Scientist: What is the target?

Colleague: It is the transcription elongation factor GreA from a Nitrospinota bacterium, possibly just one domain of it. The site combines helices, strands and loops, with hydrophobic patches among charged side chains. All structures and outcomes here are computed, and none is measured.

Scientist: The target sequence is MLKNTIAKLEQELAEIKKQLAVEIPNEINRAASLGDLKENAEYHAAREKKRNLEARGAQISGRIRFLMSIDLDKISREGVGLGSVVTLEDLDTGKKITYELVVADLVDVKEGKISIQAPIGKGMFGKKAGDEFSVVLPAGKKEYVIDKVVTLHDR

The starting binder is QNKIFEYDEENGKVKVYSYDGFRLVYAKLTVTVKLPNRELTFEIEDVDELSIVLDQIYALFEELVPLDEEEQEELEELEELIVEAFEEEQEEEQ

Backbone model:
């Protein structure tokens, strides 16, 4: 579930580290060699780019640590959790829809993959077949019943 | 304009675009979200599907690309306008 996502983030982080170690120092050195007015503008632009790359690198590092901390073996076998495939019934319309609960990095609504951290994902977390829940969505409050749960372990 | 959000890789920020002319298009509303490593495109046919998509978009930004207070307010205003217009169109058809 998570290895390809982590590998992509590690690749992006490695590129950021390369920019910070090689490209940014070169940009700063070139800016420092220019005339007063132009040197100031280019120097400050290079410094701002450096700060943005550092912030993005920290964000990616934190995301990698979070994803690596997920222990798939400890996910519940009995209730809705990460990786569960859940069939919901809308109590107002009777429509059924099936979702797979994933981390935000893997969201693909066309394929029925929704974030476990979104309101609808949080609403069904820990529930079992037969349980009802309500959630406030942008178009209003919705009530669902869980028709079926297939946990990550039973897929 | 079919875009709501775009991620600016160089600045690590989300650009929020106002939605214009959408009344004539929202039976075929297309929403594109650009993230650092992918692009998500949604074709939306009804208000319930729109509601789920907007729920996911908000969660994506909250978890992956934090919005500042102004950007979050703009997103919420756009969501309300899109939902209201979509519901009005469906009511007129019935």
């Amino acid at each position: 579930m998570l290895k390809n996502t982590i590998a992509k983030l590690e690749q992006e982080l490695a590129e950021i580290k390369k920019q910070l170690a090689v490209e940014i120092p070169n940009e700063i050195n070139r800016a420092a060699s220019l005339g007063d007015l132009k040197e100031n503008a280019e120097y400050h632009a290079a410094r701002e780019k450096k700060r943005n790359l550092e912030a993005r690198g920290a964000q990616i590092s934190g995301r990698i640590r979070f994803l690596m901390s997920i222990d798939l073996d400890k996910i519940s076998r009995e209730g809705v959790g990460l990786g569960s495939v859940v069939t919901l019934e809308d109590l107002d319309t009777g429509k059924k829809i099936t979702y797979e609960l994933v981390v935000a990095d893997l969201v693909d609504v066309k394929e029925g993959k929704i974030s476990i951290q979104a309101p609808i994902g949080k609403g069904m977390f820990g529930k079992k077949a037969g349980d009802e829940f309500s959630v406030v969505l942008p178009a209003g409050k919705k009530e669902y019943v869980i028709d079926k749960v297939v946990t990550l372990h039973d897929r | 304009q079919n875009k709501i959000f775009e991620y600016d890789e160089e600045n690590g920020k989300v650009k929020v675009y106002s939605y214009d002319g959408f009344r004539l298009v929202y039976a075929k509303l297309t929403v594109t979200v650009k993230l650092p490593n992918r692009e998500l495109t949604f074709e939306i046919e009804d208000v319930d599907e729109l509601s789920i998509v907007l729920d996911q978009i908000y969660a994506l930004f909250e978890e992956l690309v934090p919005l500042d207070e102004e950007e979050q307010e703009e997103l919420e205003e756009l969501e309300e306008l899109i939902v209201e217009a979509f519901e009005e169109e469906q009511e007129e058809e019935q």

How do they meet?

Colleague: Mostly through the binder's first helix, which lies against target residues including A104, V109, I114, P119 and P138. The binder's fifth strand, a loop and the second helix also contribute.

Scientist: What about A59→G? That alanine in the first helix rests against the target's A118.

Colleague: It is predicted to improve binding and becomes the baseline. Glycine only grazes the target's Q117 and A118, but binder D55 gains packing and a backbone hydrogen bond with I120, and binder E62 forms a salt bridge with K122. Removing the methyl group may let the helix settle closer.

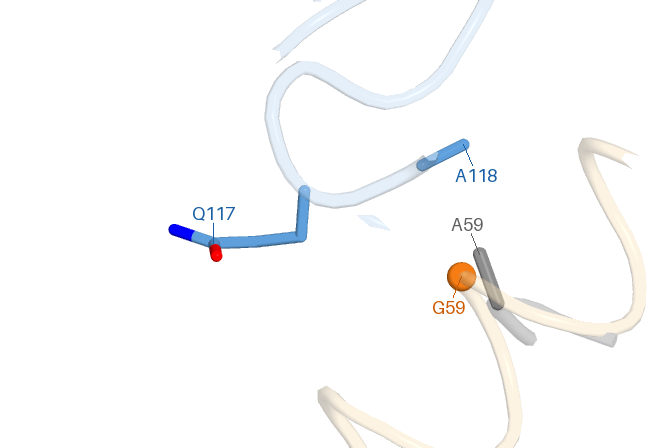
A59→G beside target Q117 and A118, with the old side chain gray, the new one orange and target residues blue. The close-ups each come from a single predicted structure, whose polar contacts are dashed; only those that persist from model to model count as bonds in the text.

Scientist: In the same helix, D48 makes a salt bridge with the target's K142. How does D48→A fare?

Colleague: It is expected to hurt, so the aspartate stays. Alanine has no lasting contact, and binder S51 stops packing against A139, although binder Q56 gains packing with S115. The lost charge pair is the likely cost.

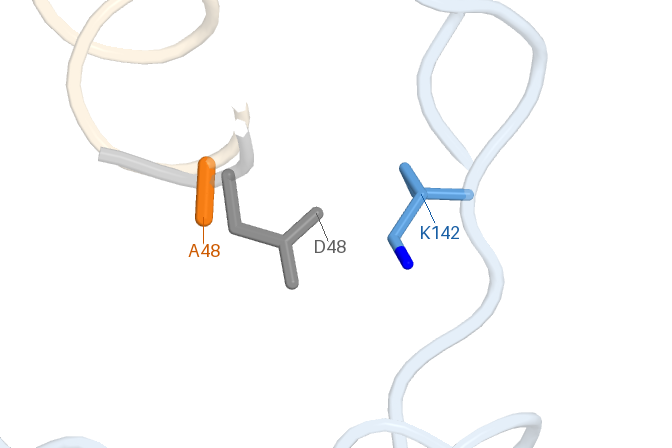
D48→A with target K142.

Scientist: And D48→Y, putting an aromatic ring in place of that K142 partner?

Colleague: That is computed to be strongly unfavorable, and no reliable binding arrangement emerges. Tyrosine lacks the negative charge, and its bulk may also be hard to accommodate.

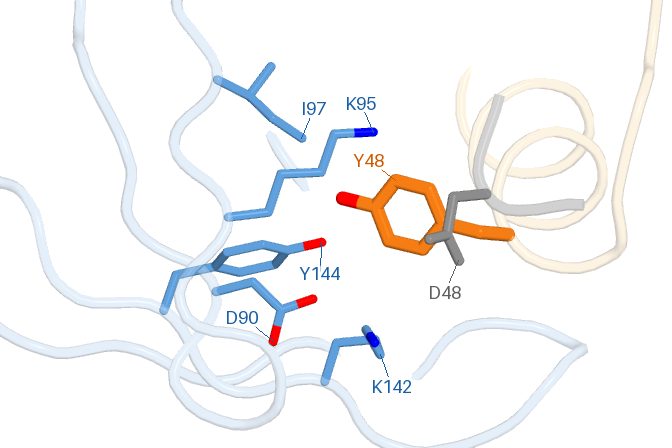
D48→Y with target D90, K95, I97, K142 and Y144.

Scientist: What if D48→S replaces the K142 partner with something small and polar?

Colleague: It is predicted to diminish binding sharply, again with no dependable placement. All three replacements remove the charge, which suggests that charge is what matters. The contacts don't explain why alanine suffers least.

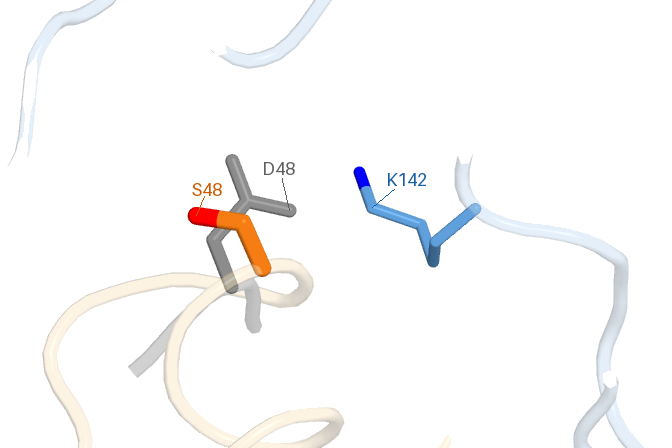
D48→S with target K142.

Scientist: L60, also in the first helix, sits against the target's A104 and V107. What does L60→M do?

Colleague: This design is expected to be a weaker binder, so leucine remains. Methionine just brushes A104 and loses V107. Its flexible, unbranched chain probably fills this hydrophobic patch less well.

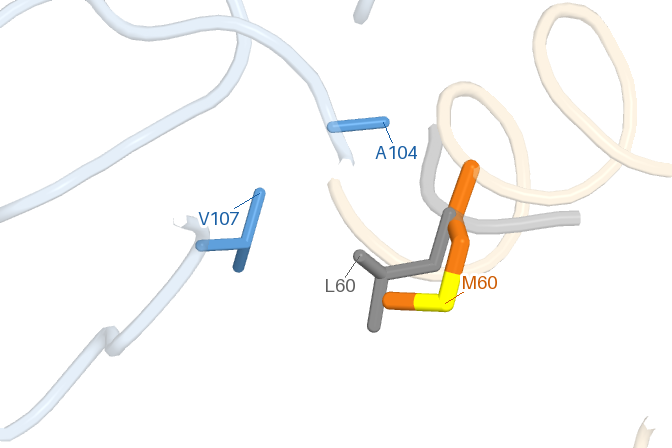
L60→M with target A104 and V107.

Scientist: The baseline's G59 lightly touches the target's Q117 and A118. What happens with G59→K?

Colleague: It is predicted to impair binding severely, and the binder has no convincing position on the target. With glycine ahead of alanine and far ahead of lysine, there seems to be little room here.

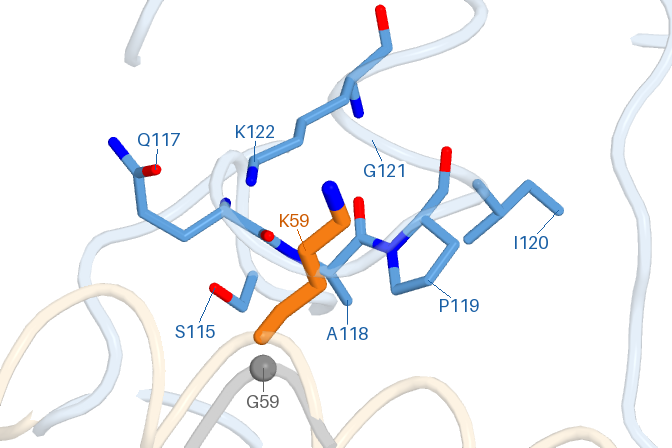
G59→K laid onto the earlier design's pose, with target S115 and Q117 through K122.

Scientist: On the fifth strand, F42 lies against the target's V109. How about F42→Y?

Colleague: That is expected to help, and it joins the baseline. Tyrosine packs against V109 and K110 and hydrogen bonds to D108 and the V109 backbone. Elsewhere, binder E43 and E49 lose polar contacts with K110, binder E63 loses a hydrogen bond to the A104 backbone, and binder D48 comes near the like-charged D90. The hydroxyl's new bonds plausibly outweigh these costs.

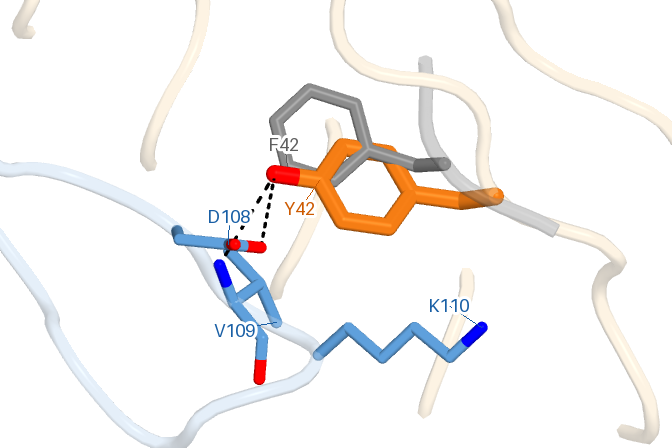
F42→Y with target D108, V109 and K110.

Scientist: Consider D20→M + L54→H. D20, in a loop, grazes the target's Q59, while L54 in the first helix packs against P138.

Colleague: The pair is computed to be highly unfavorable, leaving no trustworthy model of the complex. A more polar histidine could spoil the hydrophobic contact with proline, but neither mutation appears alone, so the blame can't be assigned.

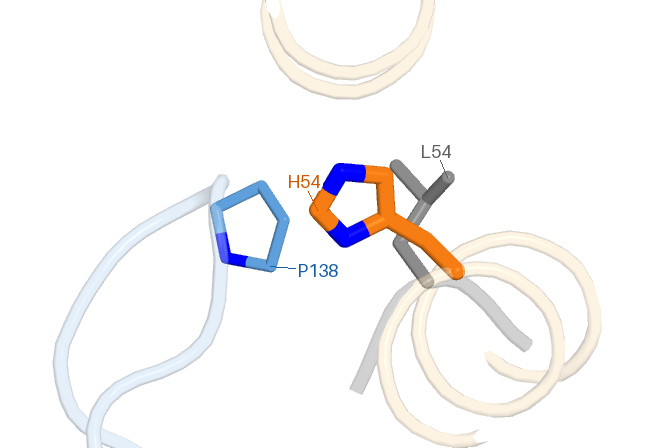
L54→H with target P138.

Scientist: What about L60→I, an isomer of the leucine touching the target's A104 and V107?

Colleague: It is expected to hurt badly. Isoleucine keeps V107 but loses A104. Binder E63 regains its hydrogen bond to the A104 backbone, yet also approaches the negative D105. Neither isoleucine nor methionine packs against both partners, so leucine's shape seems to matter beyond its hydrophobicity.

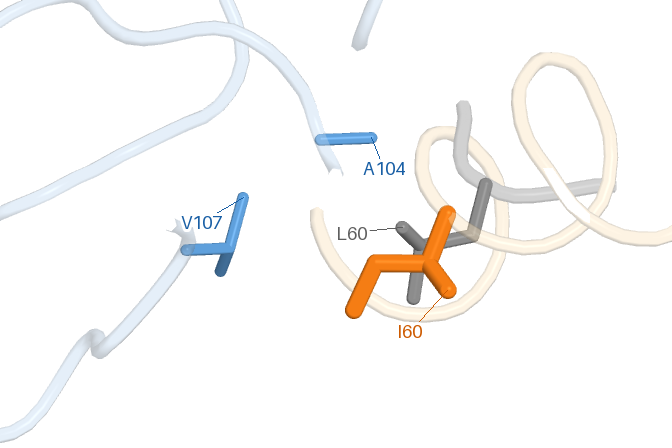
L60→I with target A104 and V107.

Scientist: Take Q56→N + A85→Q. Q56, in the first helix, packs against the target's V109 and I114 and hydrogen bonds to the S115 backbone. A85, in the second helix, has no stable contact.

Colleague: Together they are predicted to boost binding, and both enter the baseline. Asparagine keeps the glutamine's contacts, and Q85 makes none. Binder D55 adds packing with P138, while binder E63 gains packing with V103 and a hydrogen bond to the A104 backbone. The shorter amide may seat the helix more snugly, but neither mutation can be credited separately.

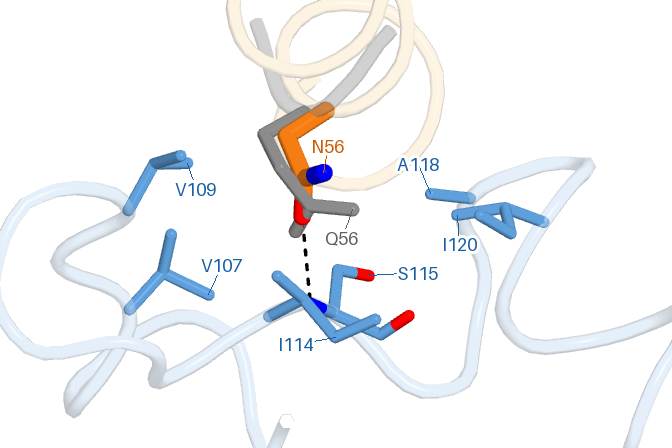
Q56→N with target V107, V109, I114, S115, A118 and I120.

Scientist: I4 is in a loop and makes no regular contact with the target. What does I4→K give?

Colleague: It is computed to be favorable and is carried forward. Lysine makes no regular contact either, so the interface doesn't explain the gain.

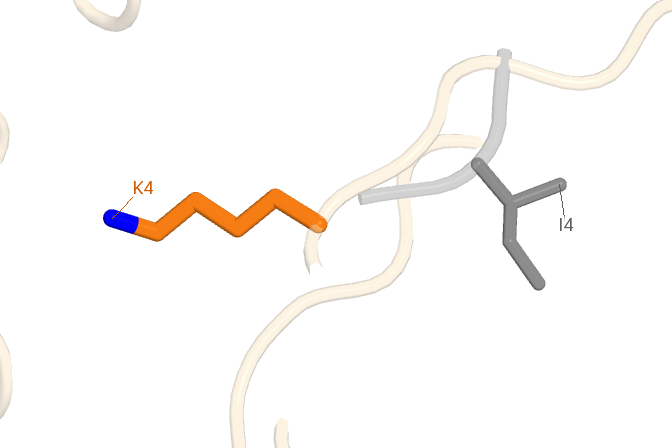
I4→K with the old binder laid onto the new pose and no target residue close enough to draw.

Scientist: E62, in the first helix, packs against the target's Q117 and pairs with K122. How does E62→V do?

Colleague: It is expected to be a much weaker binder. Valine still packs against Q117 but cannot form the salt bridge. Binder R38 also loses its hydrogen bond to the A104 backbone, and binder D55 loses P138. The charge pair may help hold the wider interface in place.

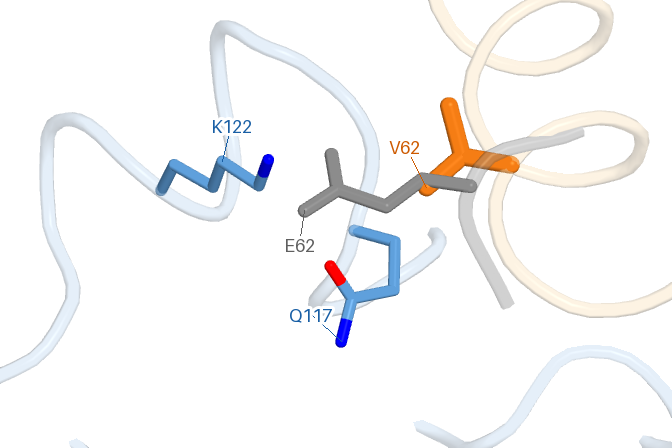
E62→V with target Q117 and K122.

Scientist: And E80→R, reversing a charge in the second helix where there is no persistent target contact?

Colleague: That is predicted to diminish binding, so the glutamate stays. Arginine finds no partner on the target either, and the contacts offer no explanation.

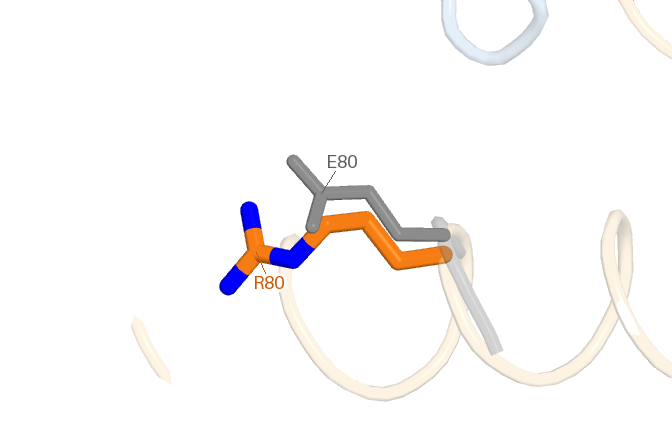
E80→R with no target residue close enough to draw.

Scientist: What about E62→V + E80→R, changing both the partner of target Q117 and K122 and that noncontacting glutamate?

Colleague: The combination is predicted to impair binding greatly. Valine now only skims Q117, R80 has no lasting contact, and binder D55 again loses P138. E62→V alone is expected to hurt badly, so the missing salt bridge could account for much of this.

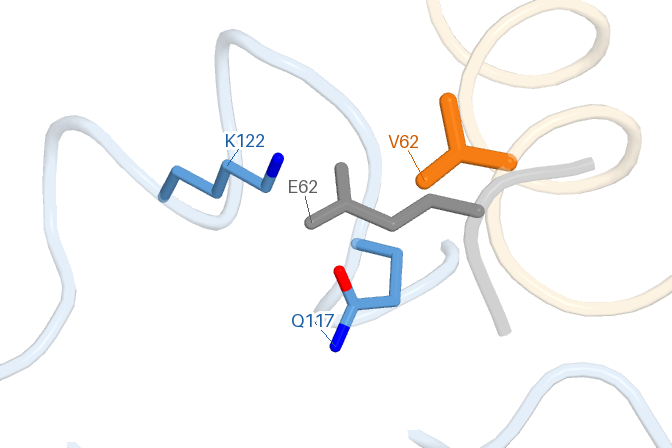
E62→V with target Q117 and K122.

Scientist: Consider L35→E + Q90→L, on the fourth strand and second helix. Neither original residue consistently touches the target.

Colleague: This pair is expected to hurt considerably, and neither mutation is kept. E35 comes into faint contact with the target's A104 and D105, while L90 has no stable contact. An acid near D105 could be repelled, or losing the leucine could disturb the binder's fold, but the two mutations can't be separated.

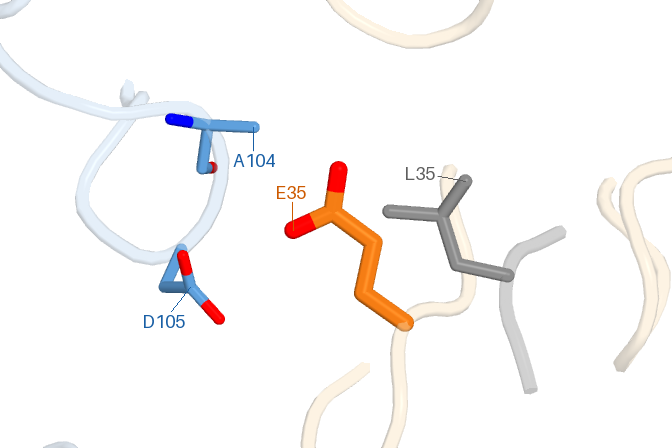
L35→E with target A104 and D105.

Scientist: K34, also on the fourth strand, has no sustained target contact. What does K34→T change?

Colleague: Predicted binding is essentially unchanged, and the baseline keeps its lysine. Threonine has no sustained contact either, which fits a position with little role at the interface.

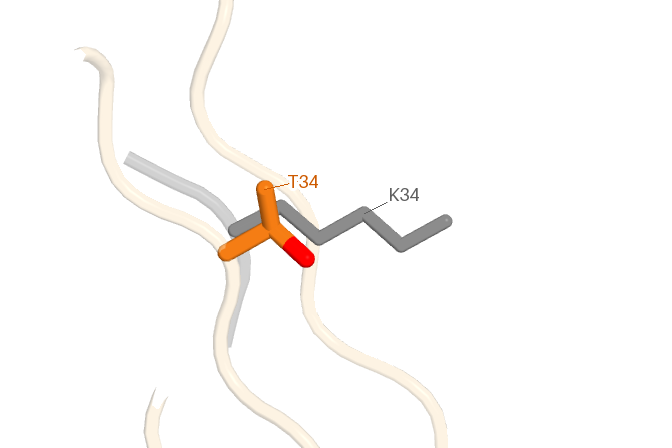
K34→T with no target residue close enough to draw.

Scientist: In the current baseline, Y42 packs against the target's V109 and K110 and hydrogen bonds to the V109 backbone. What happens with Y42→F?

Colleague: The reversal is computed to be unfavorable, so tyrosine stays. Phenylalanine keeps both packing contacts but loses the hydrogen bond. That supports the inference that the hydroxyl itself is useful.

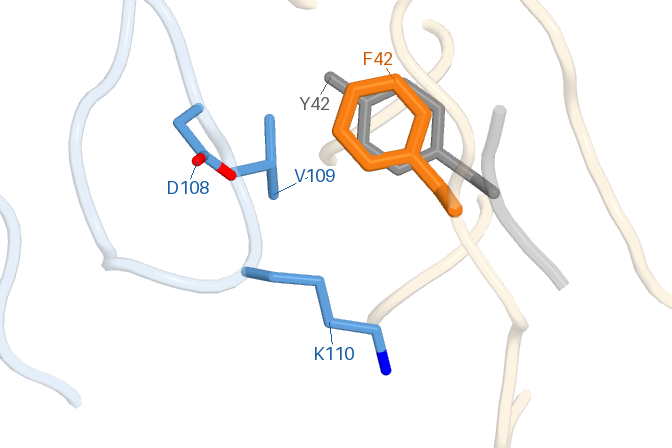
Y42→F with target D108, V109 and K110.

Scientist: How about E63→M in the first helix? The glutamate packs against the target's R63, V103 and A104, forms a salt bridge with R63 and hydrogen bonds to the A104 backbone. It also lies near the like-charged D105.

Colleague: It is predicted to diminish binding drastically, with no credible docking arrangement. Methionine would remove any repulsion from D105, but it cannot replace the carboxylate's salt bridge and hydrogen bonding, which probably matter more.

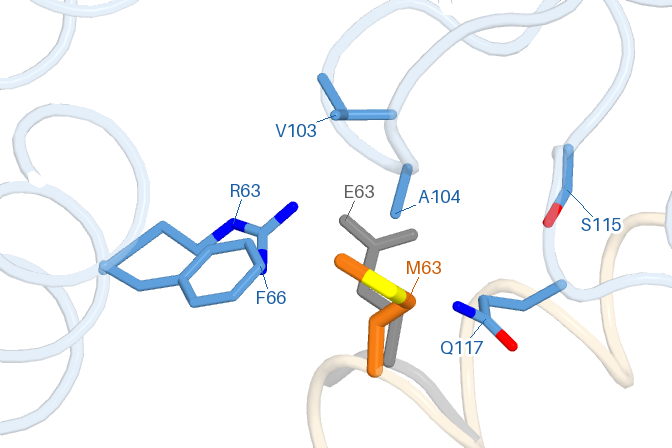
E63→M laid onto the earlier design's pose, with target R63, F66, V103, A104, S115 and Q117.

Scientist: Which design comes out best overall?

Colleague: The one carrying I4→K + F42→Y + Q56→N + A59→G + A85→Q. It is expected to be a much stronger binder than the starting design, and its interface is modelled with confidence.

Its sequence is QNKKFEYDEENGKVKVYSYDGFRLVYAKLTVTVKLPNRELTYEIEDVDELSIVLDNIYGLFEELVPLDEEEQEELEELEELIVEQFEEEQEEEQ

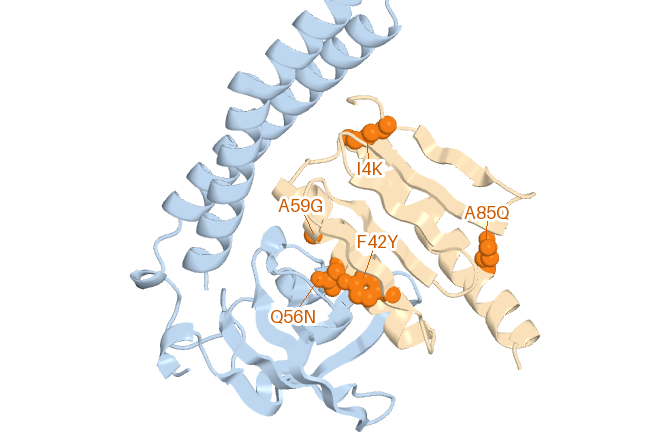
The whole final complex, with the target pale blue, the binder pale orange and side chains that differ from the start as orange spheres.

Scientist: So what does this target want from a binder?

Colleague: The predictions favor a helix with three acidic anchors: binder D48, E62 and E63, paired with target K142, K122 and R63 respectively. Along that helix, they favor glycine at 59, where space near the target's Q117 and A118 seems tight, and leucine at 60 to cover A104 and V107. On the fifth strand, tyrosine at 42 supplies both a ring against the target's V109 and K110 and a hydrogen bond to the V109 backbone.

The best model also uses binder R38, S51, D55 and N56 to hydrogen bond to the target's backbone, and binder L54 and V83 to pack against P138, though none of these is changed on its own. Lysine at binder position 4 is favored for reasons the contacts don't reveal.

The predictions argue against neutralizing any of the three anchors, putting a large side chain at 59, swapping L60 for methionine or isoleucine, or removing the hydroxyl at 42. They also disfavor arginine at binder position 80, so even a residue without target contacts is not necessarily free to change.